A tyrosine on a surface loop is the landmark of this site on the isochorismatase-like domain-containing protein from Flammeovirgaceae. The starting binder, a nanobody, approached it with CDR1 and CDR3, while CDR2 and the framework met neighbouring loops.

Target sequence: MKKALIIIDVQNDYFEGGIYPQFNTTAIVEPTIKAIEKAKQEGILIVFIKHEAPEGFLVKGTEGSEIHADLQPYLKDGVIVTKTFANSFKETNLEAVLEENNVTDLIITGIMTQNCVTHTAISQESEKYNVTVVGNACTAPNEMVHNVALVALTERVTVINSIEDYK

Starting nanobody: QVKLQESGGGLVQPGESLTLSCAVSVRIDSLQGVGWYRQAPGKQREMVASINRGGSTRYLDSVKGRFTVSRDNTKNTVKLQMNSLKPEDTAIYYCNAAAEEFYLLHNYWGQGTQVTVSS

Modelled complex:
């Protein structure tokens, strides 16, 4: 079984000082790095999803669209896939990257739990994979939105609390 | 539901200054961000300057040190002070607001104001 760790939109505009800071964003950084370190140790493909918007926030070419500084040292350990839609597969090379690496299992983390994380996890393109969402490495505008989105995801995919629970 | 109206554009000589103003129909402190974009003929719209809700500013590299974005929460206005204008600054300038609606961001635009820098 070949696995990929998909790290969605962990970008500066979602953090303090950005355009759209999310609930408890500092707290997801350490679980994200733990997932990256596990992926490196186990030979799991690492994919960083970078959202680039033409306006508003995550605007292409701005500091707000850059991947969070604490993840920057790890970019060399994976591939970057740039997207413009919530679904990370839509009009991107994500599916090609996964197929080239014979991936069968997706481990999904990132921002926002109810939006890009959900749209990617339950997309038509993801139906051929075994999908797991790692709850403590995701966040949303507030805790209620985050928790409601995770509960809704359990109907379609596996949801775990932390990467340590991944089988 | 956010209405934006720009003013202050015009024709100027290189090296001159202009101040753009944008009237916003809602409280600016209820918005996630406000700012200015510009579009020159045949080019894509680009971000020029922005202010997030917390007051932090961002600038396009080519305008840093020449342009200053500010907001007045009391008057519900956003301003762009443009100094040392150059022909490459010629564009339609648009006021932009980013508002949270149903836990997603939505962008609102003014109609634009023309800035022309000629020799």
């Amino acid at each position: 079984m070949k696995k990929a760790l998909i790290i969605i939109d962990v970008q500066n505009d979602y953090f303090e000082g950005g355009i759209y800071p999310q609930f408890n964003t500092t707290a997801i950084v350490e679980p994200t790095i733990k997932a990256i370190e596990k992926a490196k140790q186990e030979g799991i493909l690492i994919v960083f999803i970078k959202h680039e918007a033409p306006e508003g926030f995550l605007v292409k070419g701005t500091e707000g669209s850059e991947i969070h500084a604490d993840l920057q040292p790890y970019l060399k350990d994976g591939v970057i896939v740039t997207k413009t839609f919530a679904n990370s597969f839509k009009e991107t090379n994500l599916e090609a990257v996964l197929e080239e690496n014979n991936v069968t299992d997706l481990i999904i983390t990132g921002i926002m739990t109810q939006n890009c994380v959900t749209h990617t996890a339950i997309s038509q393109e993801s139906e051929k994979y075994n999908v797991t969402v790692v709850g403590n490495a995701c966040t949303a505008p507030n805790e209620m939105v985050h928790n409601v989105a995770l509960v809704a995801l359990t109907e379609r995919v596996t949801v775990i609390n932390s990467i340590e629970d991944y089988k | 539901q956010v209405k934006l109206q720009e003013s202050g554009g015009g024709l100027v000589q290189p090296g001159e200054s202009l101040t753009l103003s944008c009237a916003v129909s809602v409280r600016i402190d209820s918005l996630q961000g406000v700012g200015w974009y510009r579009q020159a003929p045949g080019k894509q719209r680009e971000m020029v300057a922005s202010i997030n809700r917390g007051g932090s500013t961002r600038y396009l590299d080519s305008v840093k040190g020449r342009f200053t974005v500010s907001r007045d929460n009391t008057k519900n206005t956003v301003k762009l002070q443009m100094n040392s204008l150059k022909p490459e600054d010629t564009a339609i300038y648009y006021c932009n607001a980013a508002a949270e609606e149903f836990y997603l961001l939505h962008n609102y635009w003014g109609q634009g104001t023309q800035v022309t820098v000629s020799s």

All structures and binding changes were computed, and none was confirmed by measurement. Numbering runs sequentially along each chain, without an antibody scheme.

## Step 1: E100D and L104I

In CDR3, Glu100 lay against the target's Tyr20 and hydrogen-bonded to it, while Leu104 rested on the target's Asn115. In the E100D/L104I variant, predicted recognition was far poorer than in the starting design, which remained the running best. Both replacements kept the same partners, so the contacts neither explained the loss nor singled out either mutation.

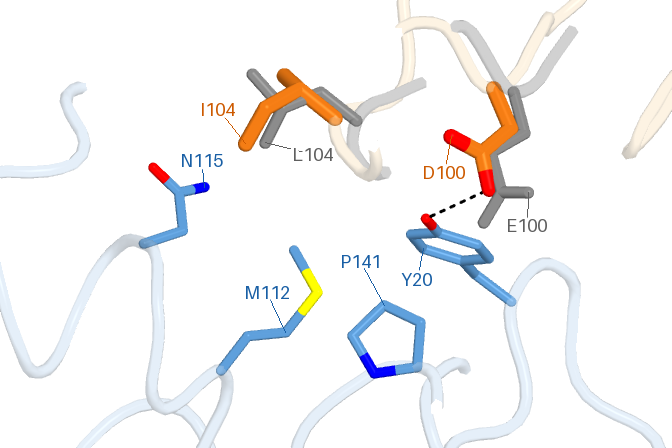
E100D and L104I near target Tyr20 and Asn115, with old side chains gray, new ones orange and target residues blue. Here and below, any dashes link polar atoms that lie close in one sampled model; some don't hold up in repeat predictions, and the text doesn't count them.

## Step 2: Q32N

Gln32 in CDR1 leaned on the target's Tyr20. With Q32N included, the binder was predicted to outbind the running best, and the mutation was kept. The shorter amide hydrogen-bonded to the backbone of target Ile19. This may have outweighed the contacts that binder Asn52 lost with target Gly18 and Ile19.

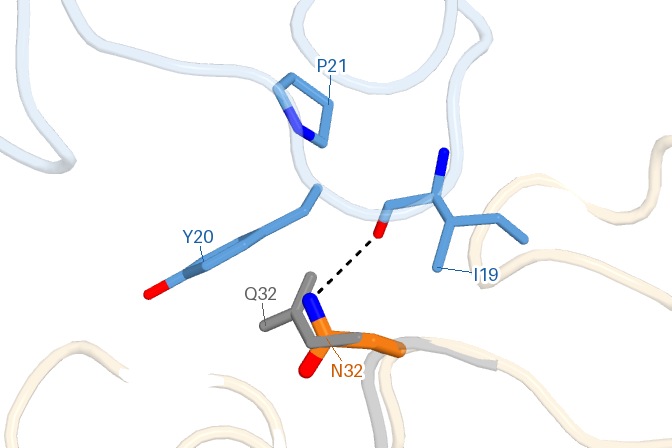
Q32N beside target Ile19, Tyr20 and Pro21.

## Step 3: E100S

E100S shortened the CDR3 glutamate that met the target's Tyr20 and removed its charge. It seemed to diminish predicted affinity greatly and was discarded. The serine could not be placed reliably. It was probably too short to reproduce glutamate's packing and hydrogen bond.

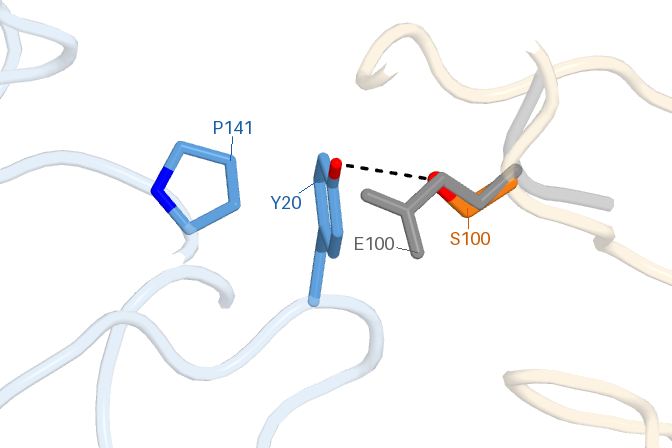
E100S near target Tyr20 and Pro141.

## Step 4: N32A and R58I

Binder Asn32 bonded to the backbone of target Ile19, and Arg58 in CDR2 formed a salt bridge with target Asp13. Against the running best, the N32A/R58I variant lost on predicted affinity and was dropped. Ala32 only grazed Ile19 and Ile58 hardly reached target Thr62, although framework Met47 gained contact with that threonine. Trading polar interactions for so little packing was the likely cost, but the two mutations could not be separated.

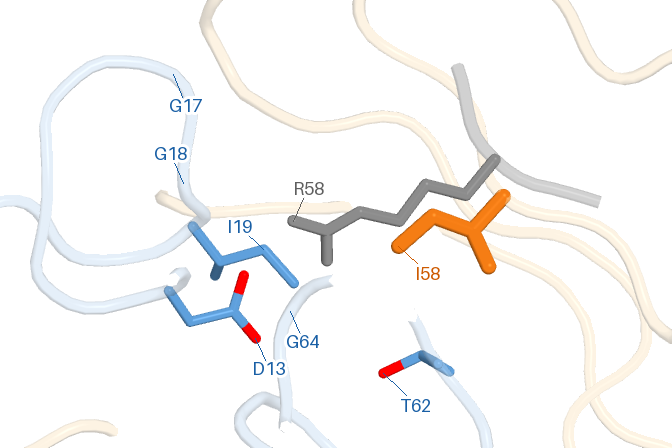
R58I near target Asp13, Ile19 and Thr62.

## Step 5: A98L

Ala98 in CDR3 scarcely reached the target's Gly56. In the A98L variant, modelled recognition improved, making it the running best. Leucine nestled against target Ile19 and Gly56, plausibly filling space between two loops with nonpolar surface. Elsewhere in the binder, Arg45 gained a salt bridge to target Glu55, Asn52 and Arg58 settled against Ile19, and Asn107 lost its hold on Glu55 and Gly56.

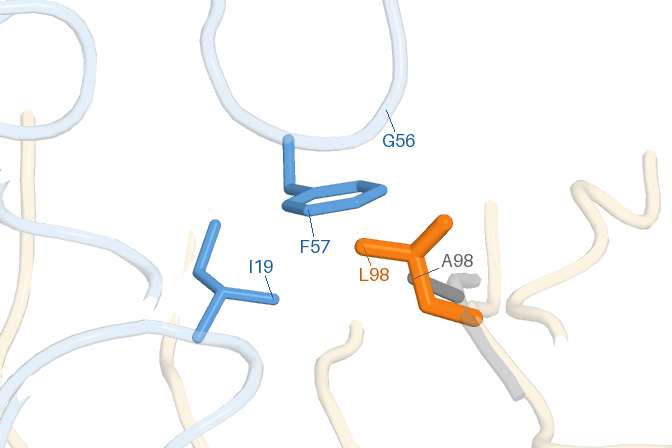
A98L beside target Ile19, Gly56 and Phe57.

## Step 6: Y103F

Tyr103 in CDR3 lay against the target's Pro141 and Val145, with backbone hydrogen bonds to its Tyr20 and Gln114. With Y103F, the binder was expected to track the running best closely, and tyrosine stayed. Phenylalanine preserved all these contacts, suggesting that the hydroxyl contributed little.

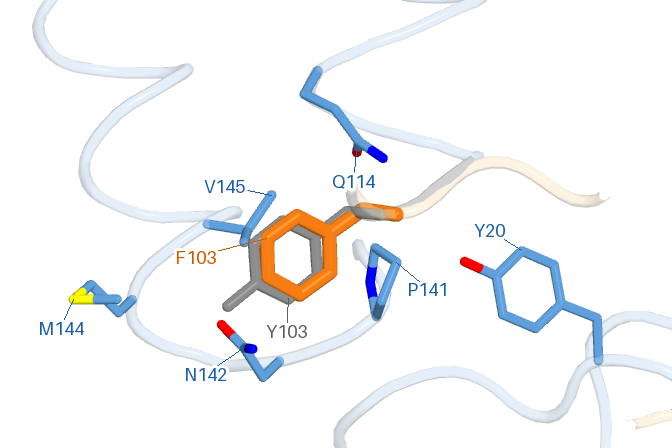
Y103F among target Tyr20, Gln114, Pro141 and Val145.

## Step 7: L105E

Leu105 in CDR3 touched the target's aromatic Tyr20 and Phe57. L105E appeared to cut computed affinity sharply and was rejected. Glutamate touched only Phe57, and among other shifts, binder Asn32 and Leu98 let go of target Ile19. A carboxylate is costly to strip of water, which probably made it a poor match for this aromatic patch.

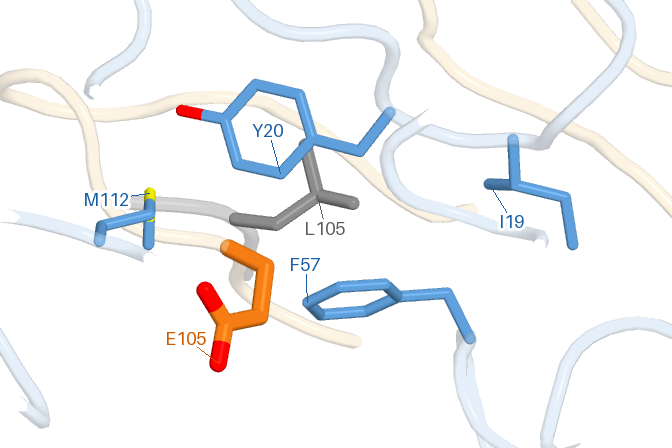
L105E near target Ile19, Tyr20 and Phe57.

## Step 8: V34T

Val34 in CDR1 had no lasting contact with the target. Against the running best, the V34T variant tied on predicted affinity, and valine was retained. The similarly shaped threonine found no steady partner either, which likely explained the tie.

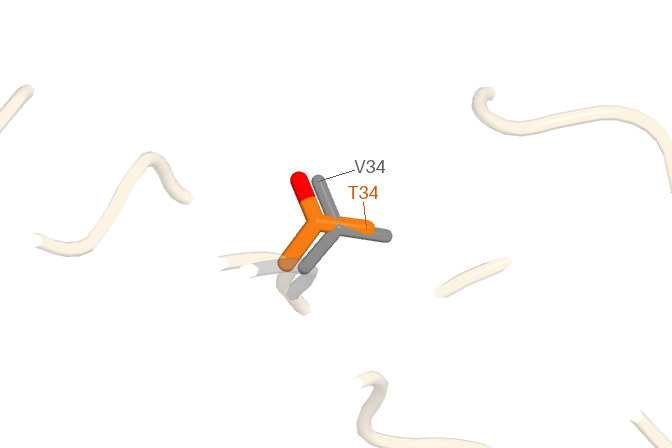
V34T, with no target residue close enough to be drawn.

## Step 9: L98Q and L104F

In CDR3, Leu98 spanned the target's Ile19 and Gly56, and Leu104 met its Asn115. In the L98Q/L104F variant, predicted recognition was far poorer than in the running best, so both leucines stayed. Gln98 kept Gly56 but lost Ile19, as did binder Arg58, while Phe104 still reached Asn115. Lost nonpolar packing, the bulk of the new ring, or both could have been responsible.

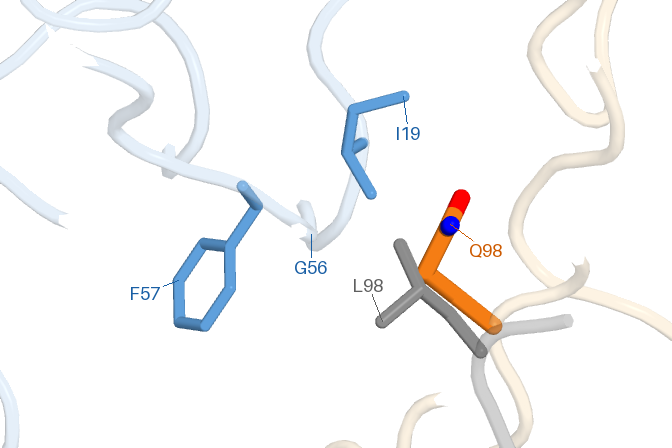
L98Q beside target Ile19, Gly56 and Phe57.

## Step 10: N107L

Asn107 in CDR3 now only brushed the target's Glu55 and Gly56. With N107L included, the binder was predicted to underperform the running best, and the mutation was set aside. Leucine actually made closer contact with both residues. A nonpolar group may have shielded the carboxylate and backbone from water without offering hydrogen bonds in return.

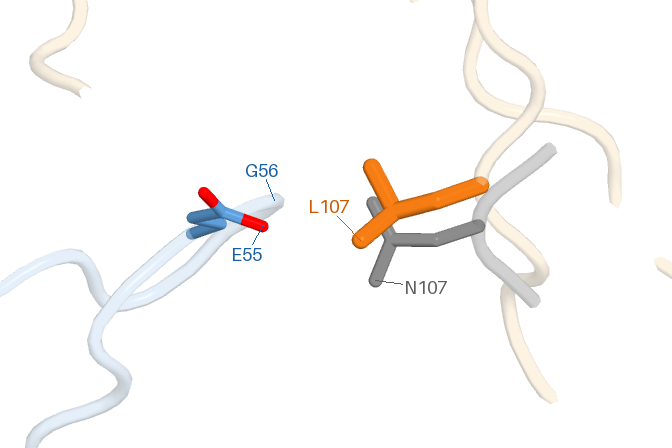
N107L next to target Glu55 and Gly56.

## Step 11: Y103M

Y103M replaced the CDR3 ring that covered the target's Pro141 and Val145. It seemed to diminish modelled affinity and was not adopted. Methionine reached both residues, but the backbone hydrogen bond to target Gln114 disappeared. A rigid ring, whether tyrosine or phenylalanine, may have positioned the loop better than a flexible chain.

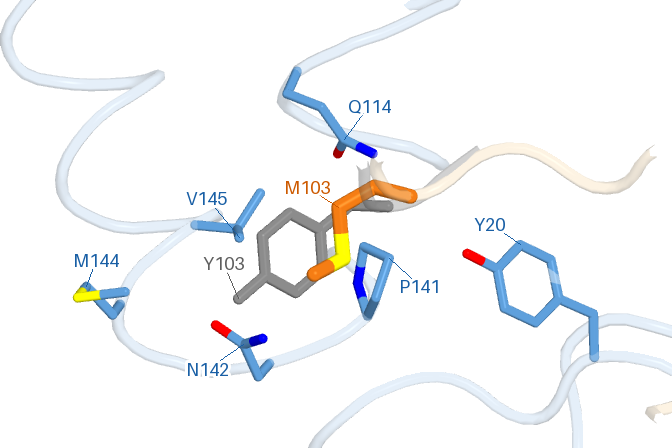
Y103M among target Tyr20, Gln114, Pro141 and Val145.

## Step 12: N32W

Asn32 in CDR1 still hydrogen-bonded to the backbone of target Ile19. Against the running best, the N32W variant tied on computed affinity, so asparagine remained. Tryptophan gave up that bond and lay against target Tyr20. Binder Arg58 and Leu98 left Ile19, while binder Asn107 regained its bond to target Gly56. The gains and losses apparently balanced.

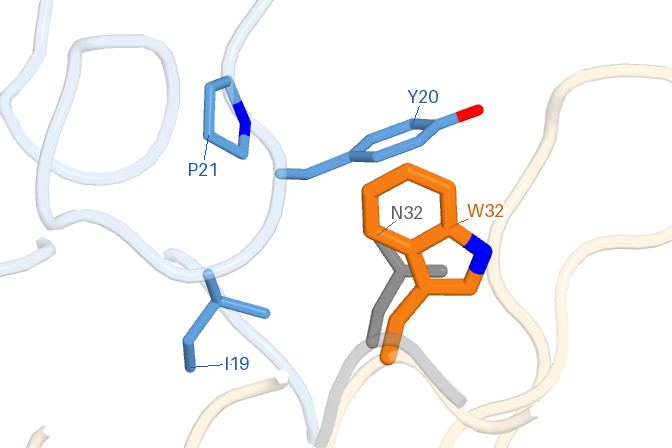
N32W beside target Ile19, Tyr20 and Pro21.

## Step 13: L98F and L104T

This step returned to binder Leu98, against target Ile19 and Gly56, and binder Leu104, against target Asn115. In the L98F/L104T variant, predicted recognition fell far below that of the running best, and neither mutation was kept. Phe98 additionally reached target Phe57, but Thr104 had no stable partner. Despite some new contacts elsewhere, binder Glu100 and Tyr103 lost their hydrogen bonds to target Tyr20. Either mutation might have unseated CDR3.

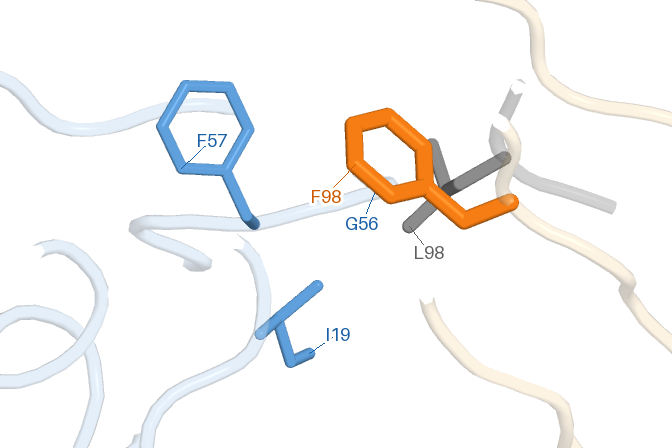
L98F beside target Ile19, Gly56 and Phe57.

## Step 14: G54A and R58Y

In CDR2, Gly54 made no consistent contact, while Arg58 paired with target Asp13 and touched target Ile19. With G54A and R58Y included, the binder was expected to outbind the running best, and both were carried forward. Ala54 met target Gly17, Tyr58 rested on target Thr62, and framework Met47 reached target Val59. The added packing apparently more than repaid the lost salt bridge, though neither mutation could be credited alone.

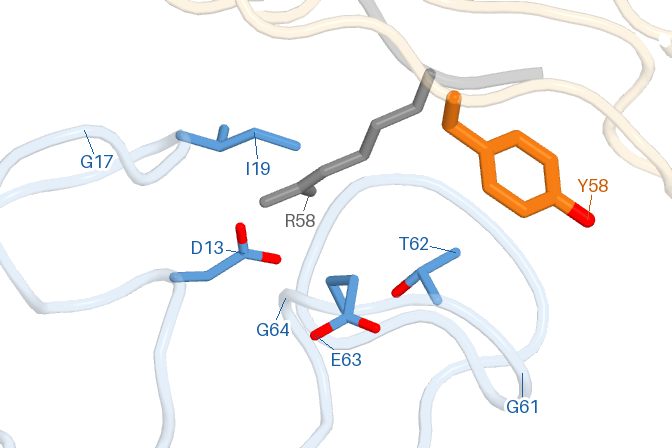
R58Y near target Asp13, Ile19 and Thr62.

## Step 15: N52V

Asn52 in CDR2 hydrogen-bonded to the backbone of target Gly17 and touched target Ile19. N52V seemed to lower predicted affinity and was left out. Valine kept the Ile19 contact, but its side chain could not form the hydrogen bond, the likely source of the loss.

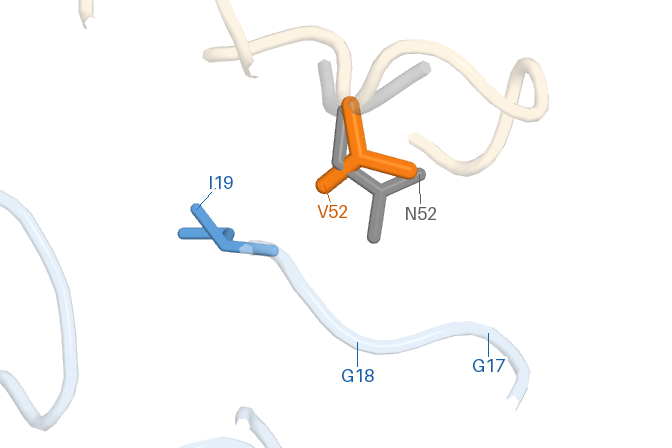
N52V beside target Gly17, Gly18 and Ile19.

## The final design and its lessons

The overall best design came from step 14 and carried Q32N, G54A, R58Y and A98L. It was predicted to bind far better than the start, with a confidently modelled interface.

Final nanobody: QVKLQESGGGLVQPGESLTLSCAVSVRIDSLNGVGWYRQAPGKQREMVASINRAGSTYYLDSVKGRFTVSRDNTKNTVKLQMNSLKPEDTAIYYCNALAEEFYLLHNYWGQGTQVTVSS

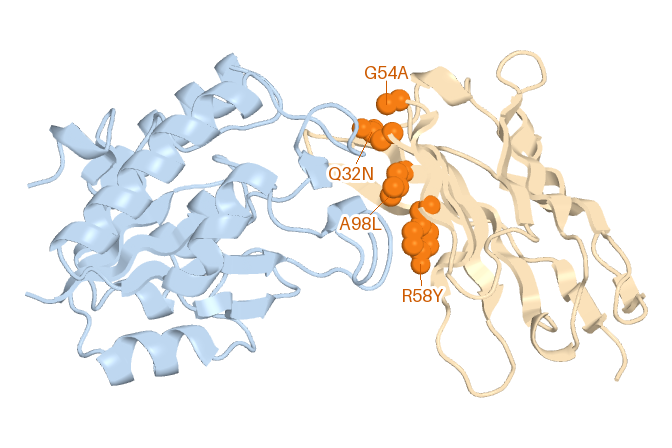
The final complex, with the target pale blue, the binder pale orange and the side chains that differ from the start as orange spheres.

The predictions favored a CDR3 fitted closely around the target's Tyr20. That meant glutamate at 100 to reach and hydrogen-bond to it, an aromatic ring at 103 over target Pro141 and Val145, and leucines at 98 and 105 against the nonpolar patch of target Ile19, Tyr20 and Phe57. Leucine was also the safest choice at 104: every variant that replaced it fared far worse, although each carried a second mutation.

Around this core, the predictions favored asparagine at binder positions 32 and 52, bonding to the target's backbone, with tryptophan about as good at 32. Ala54 and Tyr58 were favored as a pair. Framework Tyr37, Arg45 and Trp109 surrounded the target's Glu55 but were never varied.

The changes to avoid were a much shorter side chain at 100, a negative charge at 105, loss of the ring at 103, and aliphatic replacements for the asparagines at 52 and 107. Extra contact alone did not ensure better predicted binding, which also seemed to depend on matching each side chain to the polarity of the surface it faced.